# A minibinder against the proline-bearing face of a monooxygenase

A proline in a surface helix marked the centre of this site on an antibiotic biosynthesis monooxygenase from Terrabacteria group bacterium ANGP1. Its nonpolar ring lay beside a phenylalanine, with charged side chains nearby and loops on the flanks.

Target sequence: MIRTILRMTVHPGGEAEFERRFADLDVLGAAARVAGLRSGELLRPHGGGPYVVTATWDTPEAYQAWRDSAARKEVGAGLDPFVALSPDPEIYDVCHVHPLRR

Starting minibinder, 83 residues: SNPSAEVKATVQRGGEQYEVTLENYREVFEEILRRGYREGLEPYAVESLVMMIKFSEFSEEEKERMIRELEELARRVAREFSQ

Modelled complex:
Amino acid sequence: MIRTILRMTVHPGGEAEFERRFADLDVLGAAARVAGLRSGELLRPHGGGPYVVTATWDTPEAYQAWRDSAARKEVGAGLDPFVALSPDPEIYDVCHVHPLRR
Amino acid sequence: SNPSAEVKATVQRGGEQYEVTLENYREVFEEILRRGYREGLEPYAVESLVMMIKFSEFSEEEKERMIRELEELARRVAREFSQ
């Protein structure tokens, strides 16, 4: 299982529109249909800083299938108007999980 | 120092970032528009450039000029791709 982290600096003042566009494009739903996304979140920073799209995938191959898809190209193009800067995504092996909430 | 070379905006398309100045903005417009048409994503390409101008550090007079030039270029590129 891997985790991916994509950071996106959104134009100041465009945050509400960016969040709406992310939902309207169904970005994480598209990833789930194409490639078997396990989980995903869009994270709003509490202070200054970038938004984060984070997701878990069964395998690196599942994530690569998403990266190569026409669906990713299209949703990426739809988000780009709101994004001032977005470094390449980071990829991690998930080596420990604590699933309990008590 | 050369004020026309000062970076006053950035724009992102398809994982690439472009630094925008008074010297290069026409070339950036052309690259992004033509790429958008080649990919069938031209409405988003146009939106990216409009949003970049809106949120840029360019003066209001410079922004108005850039919008006019973008509109003219977009019409030209659209005609070229319809042939």

The binder covered that proline, P81, with E47, S48 and M51 of its second helix. Along the same helix, L41 and Y44 met the target's A77, and F55 reached the loop bearing H11 and G13. The binder's first strand hydrogen-bonded to the target backbone at A84 and S86, while its E39 and E47 formed salt bridges with the target's K73 and R21.

Nothing was measured, and all structures and effects described here were computed. Each design was made from the best one so far, called the template, and compared with it. Changes always refer to binder residues.

## The central helix and its charged borders

The Q12K, M51A variant's predicted binding fell short of the template's. Q12, on the first strand, had hydrogen-bonded to the backbone of the target's S86, whereas lysine lay against D80. Alanine at 51 still touched the target's P81 but no longer reached F82. Either loss could have been responsible, and the starting design remained the template.

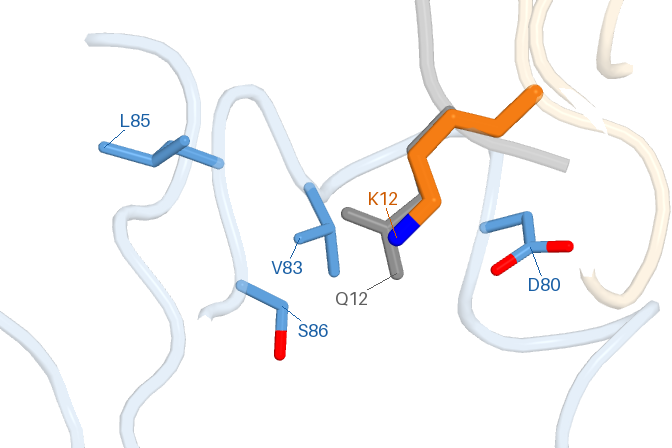
Q12K beside target residues D80, V83, L85 and S86, with the old side chain gray, the new one orange and the target's residues blue. Each close-up shows one of several predicted models, with close polar atoms joined by dashes; the text follows the consensus of the predictions, so the two can differ.

When E39M and E47N were introduced, predicted binding was greatly weakened. E39, on the first helix, had paired with the target's K73, and E47 had paired with R21 while resting on P81. Neither replacement carried a charge to complement those basic residues. The variant could not be placed reliably on the target, so its contacts were unknown.

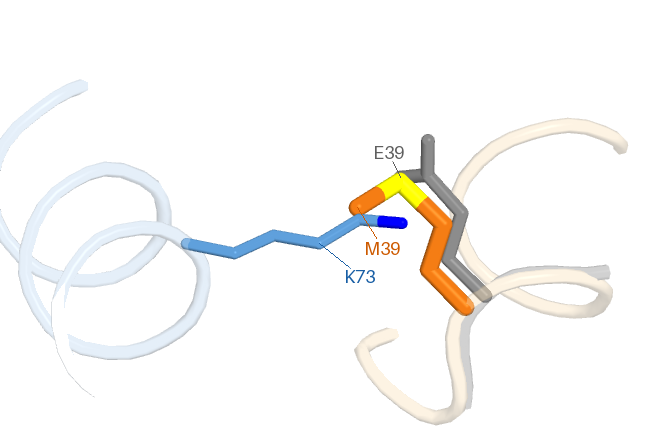
E39M near the target's K73, with the variant laid onto the earlier design's pose.

E39D and L41M were examined together, and they diminished predicted binding. Aspartate kept the charge but, being shorter, only grazed the target's K73. Methionine met K73, E74 and A77 as leucine had, and the binder's R13 gained a hydrogen bond to the A77 backbone. The lost salt bridge was a possible cause, as was exchanging leucine for a more flexible chain.

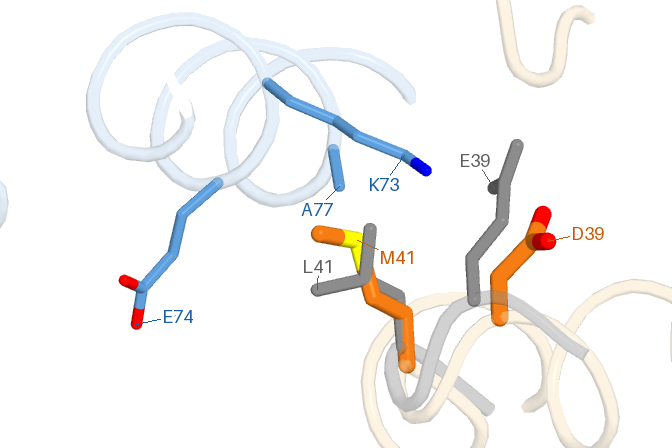
L41M and E39D with target residues K73, E74 and A77.

The S48T variant gained predicted affinity. Serine had rested on the target's P81 alone, while threonine touched both D80 and P81. Threonine keeps the hydroxyl and adds a methyl group, which probably filled a little space against the target helix. This design became the template.

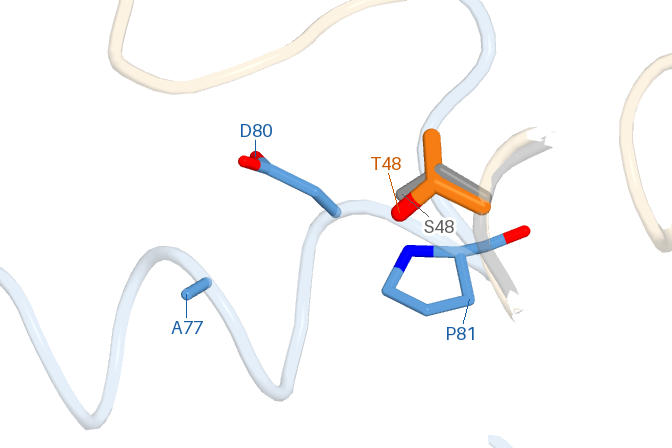
S48T with target residues A77, D80 and P81.

The R13V, F55Y variant was predicted to bind far less well than the template. R13, on the first strand, had lain against the target's A77 and formed a salt bridge with D80, and F55 had covered H11 and G13. Valine removed a charge and tyrosine added a hydroxyl, but no dependable model of the complex emerged to show which mattered.

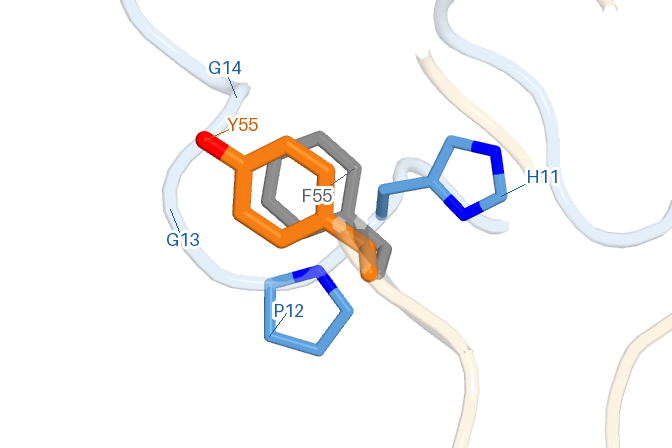
F55Y near the target's H11, P12, G13 and G14, with the variant laid onto the earlier design's pose.

With E39R and E47I in the template, predicted binding dropped sharply. Again the variant found no convincing position on the target. The salt bridges to the target's K73 and R21 had both lost their acidic partner. Arginine might also have repelled K73, and isoleucine offered R21 nothing polar.

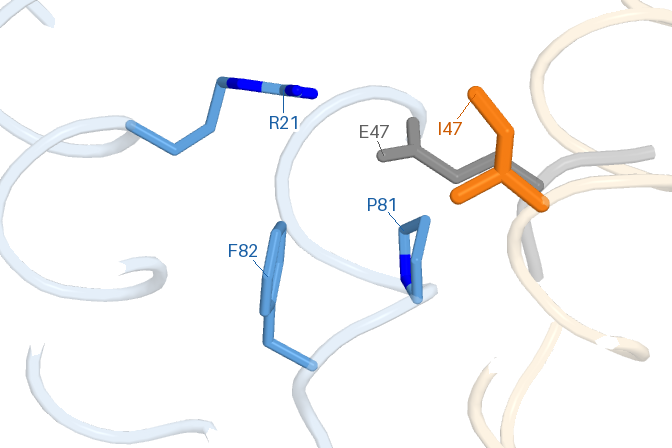
E47I with target residues R21, P81 and F82.

The pairing of Q17N with E47A greatly diminished predicted binding. On the second strand, asparagine kept the glutamine's hydrogen bond to the target's S86 backbone and added contact with L85. Alanine still touched P81 but gave up the salt bridge to R21. Elsewhere, the binder's Q12 lost its bond to S86, T48 left P81 and L41 left E74. Every design lacking E47 had fared badly, which suggested a need for this acid, although it was never changed alone.

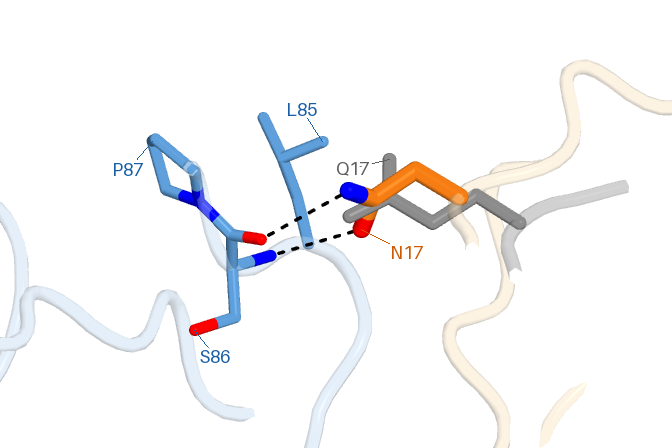
Q17N with target residues L85, S86 and P87.

## The strand edge and the second helix

The T10L, R13L variant bound more tightly in the prediction. In the template, T10 had only brushed the target's H11 and A84, whereas leucine settled against A84. L13 gave up the arginine's contact with A77 and its salt bridge, and hardly reached D80. The binder's Q12 and Q17 now met L85 and its F55 met the target's G14, though L41 lost E74. Closer nonpolar contact may have outweighed the lost ion pair. Both changes entered the template.

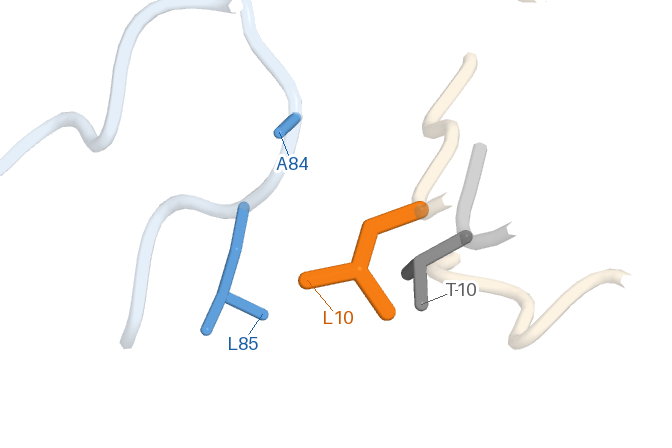
T10L with target residues A84 and L85.

The L41M, F55W variant's predicted binding lagged far behind the template's. Methionine kept the leucine's contact with the target's A77 but lost K73, and tryptophan kept H11 and G13 but lost G14. The binder's E39 regained its salt bridge to K73. The larger ring may have sat poorly on the glycine loop, though L41M had also appeared in an earlier setback.

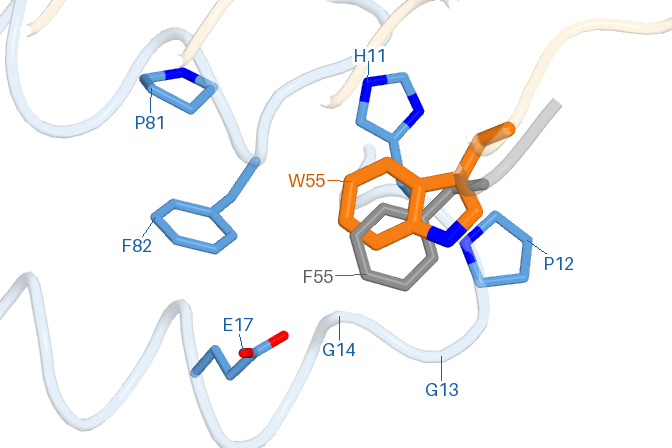
F55W with target residues H11, P12, G13, G14, E17, P81 and F82.

When M51R was introduced alone, predicted binding was much weakened. Arginine retained the methionine's contacts with the target's P81 and F82 and added a salt bridge to E17. The E39 salt bridge also returned, but the first strand loosened, with L10 leaving the target's A84 and Q12 leaving V83 and L85. Placing a charge against nonpolar rings probably cost more than the new ion pairs repaid.

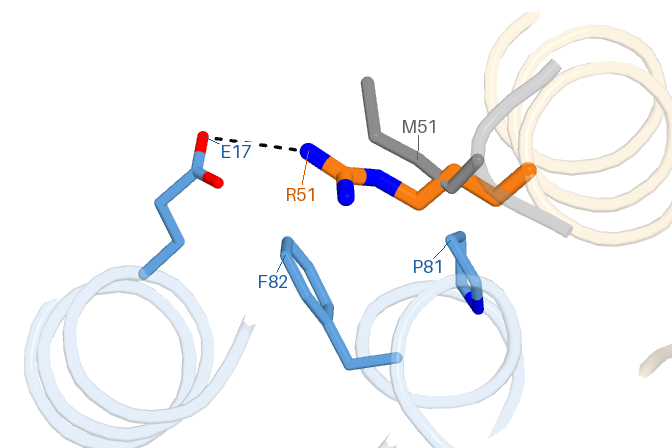
M51R with target residues E17, P81 and F82.

Q12R was examined with R79E, and predicted binding fell steeply. Q12 had hydrogen-bonded to the target's D80 and S86 and lain along V83 and L85. Arginine kept V83 and formed a salt bridge with D80, but lost L85 and S86. The binder's L10 and Q17 also lost their hold on that loop. Position 79, on the third helix, made no lasting target contact in either form, so Q12R was the likelier cause.

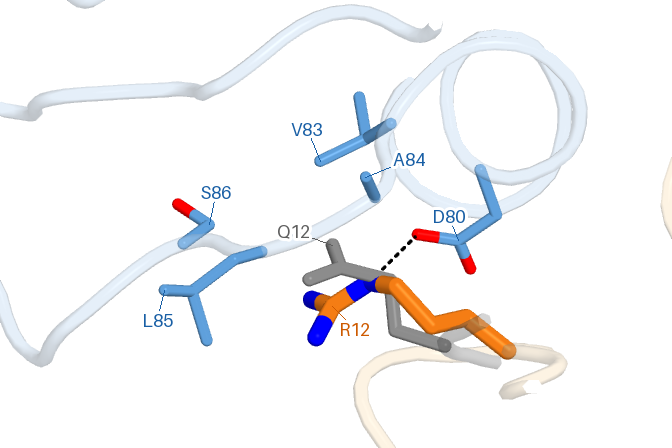
Q12R with target residues D80, V83, A84, L85 and S86.

The L10Y, K54N variant lost much of its predicted affinity. Tyrosine only skimmed the target's H11 and A84, where leucine had sat against A84. On the second helix, asparagine lost the lysine's faint contact with E17. The binder's Q12 left L85 and lay against D80, while F55 gained P12. An aromatic ring may have fitted the strand edge poorly, but the two changes were not separated.

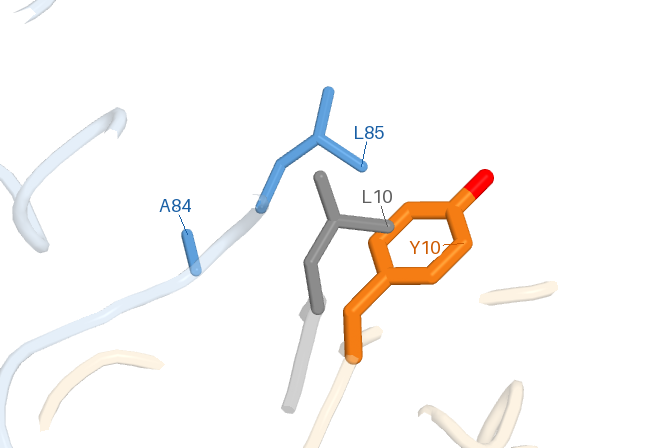
L10Y with target residues A84 and L85.

## The glycine loop and the flanks of the proline

The F55H variant was predicted to bind far more weakly than the template. Phenylalanine had spanned the target's H11, G13 and G14, whereas histidine touched only H11. The binder's L10 and Q12 also lost contacts along V83 to L85, although E39 paired with K73. Glycines leave the backbone exposed, and a flat, nonpolar ring probably covered it better than the smaller, polar imidazole.

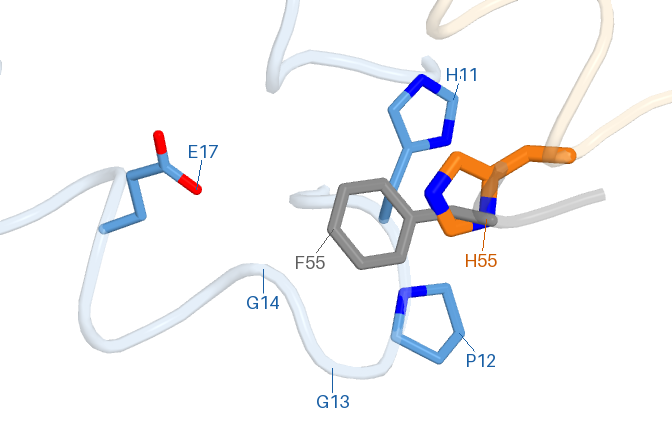
F55H with target residues H11, P12, G13, G14 and E17.

When V11M and Y44W were introduced, predicted binding improved. Y44 had hydrogen-bonded to the target's E74 and rested on A77 and G78. Tryptophan gave up that bond, kept the other contacts and extended to L25. On the first strand, V11 had just grazed A84, and methionine lightly touched V83 as well, while Q12 lost L85. Either larger side chain could have helped by covering more nonpolar surface, and both were carried forward.

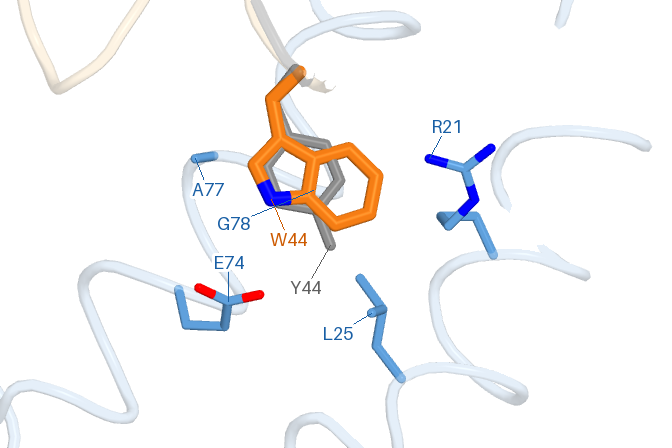
Y44W with target residues R21, L25, E74, A77 and G78.

L41V and M51G, examined together, greatly diminished predicted binding. Valine kept the target's A77 but fell short of K73. Glycine left F82 and scarcely reached H11 and P81. New contacts, between the binder's T48 and D80 and between its K54 and E17, did not compensate. The changes probably left gaps, and both residues are also poorer helix formers than those they replaced.

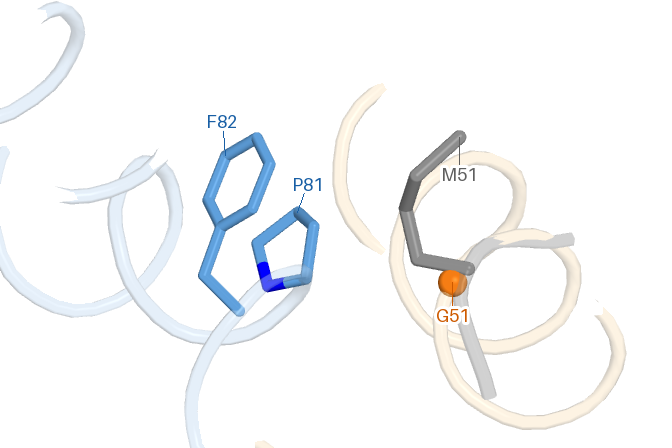
M51G with target residues P81 and F82.

Made again in the newer template, the M51R variant once more suffered a large loss of predicted affinity. Arginine still lay on the target's P81 and F82 and paired with E17, but here its charge also came close to R21. Repulsion may have added to the cost, though the earlier loss had occurred without that approach. An uncharged side chain seemed to suit this position.

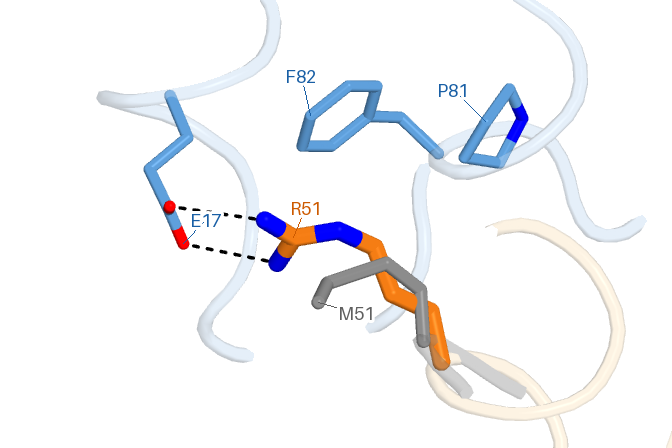
M51R in the newer template, with target residues E17, P81 and F82.

The M11V, L13R variant, which restored the original residues at both positions, fell far below the template in predicted binding. Valine lost the methionine's light touch on the target's V83, and arginine turned the leucine's slight contact with D80 into a salt bridge. These contacts did not explain so large a drop. An effect on the strand's own conformation was possible.

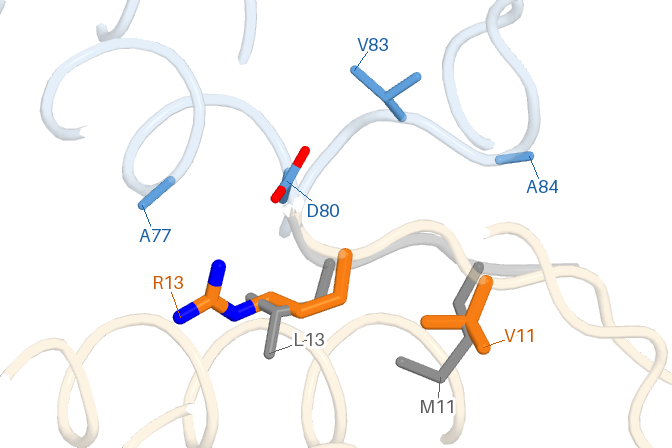
M11V and L13R with target residues A77, D80, V83 and A84.

When W44Y and E64R were introduced, predicted binding was essentially unchanged. Tyrosine kept the target's A77 and G78 but lost L25, and the binder's L13 moved against D80. Position 64, on the third helix, had no steady target contact before or after. Unless the changes offset each other, either ring served at 44, hinting that V11M had mattered in the earlier gain. The template was retained.

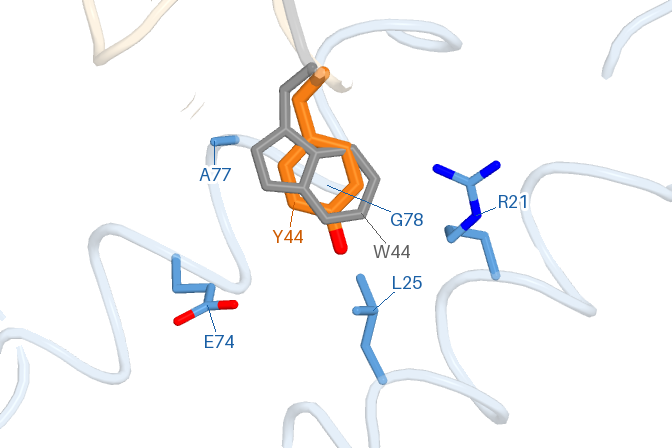
W44Y with target residues R21, L25, E74, A77 and G78.

## The interface as a whole

The best design carried T10L, V11M, R13L, Y44W and S48T. It was predicted to bind far better than the starting design, and its interface was modelled with confidence.

Final sequence: SNPSAEVKALMQLGGEQYEVTLENYREVFEEILRRGYREGLEPWAVETLVMMIKFSEFSEEEKERMIRELEELARRVAREFSQ

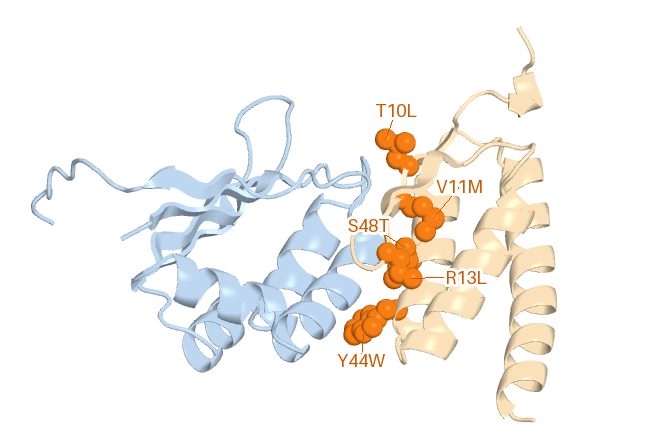
The final complex, with the target pale blue, the binder pale orange and side chains that differ from the start as orange spheres.

Along the binder's second helix, the predictions favored largely nonpolar cover for the target: leucine at 41 against K73 and A77, tryptophan or tyrosine at 44 over A77 and G78, threonine at 48 on P81, and methionine at 51 across P81 and F82. Phenylalanine at 55 suited the glycine loop, and glutamate at 47 appeared to be needed opposite R21.

At the strand edge, they favored leucine at 10 against the target's A84 and glutamine at 12 for hydrogen bonds to D80 and the S86 backbone. The binder's G14 bonded to D80 through its backbone, and its Q17 lay on L85. Methionine at 11 and leucine at 13 were preferred to the original pair, despite little direct contact.

The clearest things to avoid, on these predictions, were arginine at 51 and histidine at 55. On the evidence of paired changes only, so were small residues at 51, basic residues at 12, larger rings at 55, tyrosine at 10, and replacement of E39, L41 or E47. Added salt bridges repeatedly accompanied weaker predicted binding, so the predictions favored keeping close nonpolar contact and the hydrogen bonds to the target's backbone over gaining an ion pair.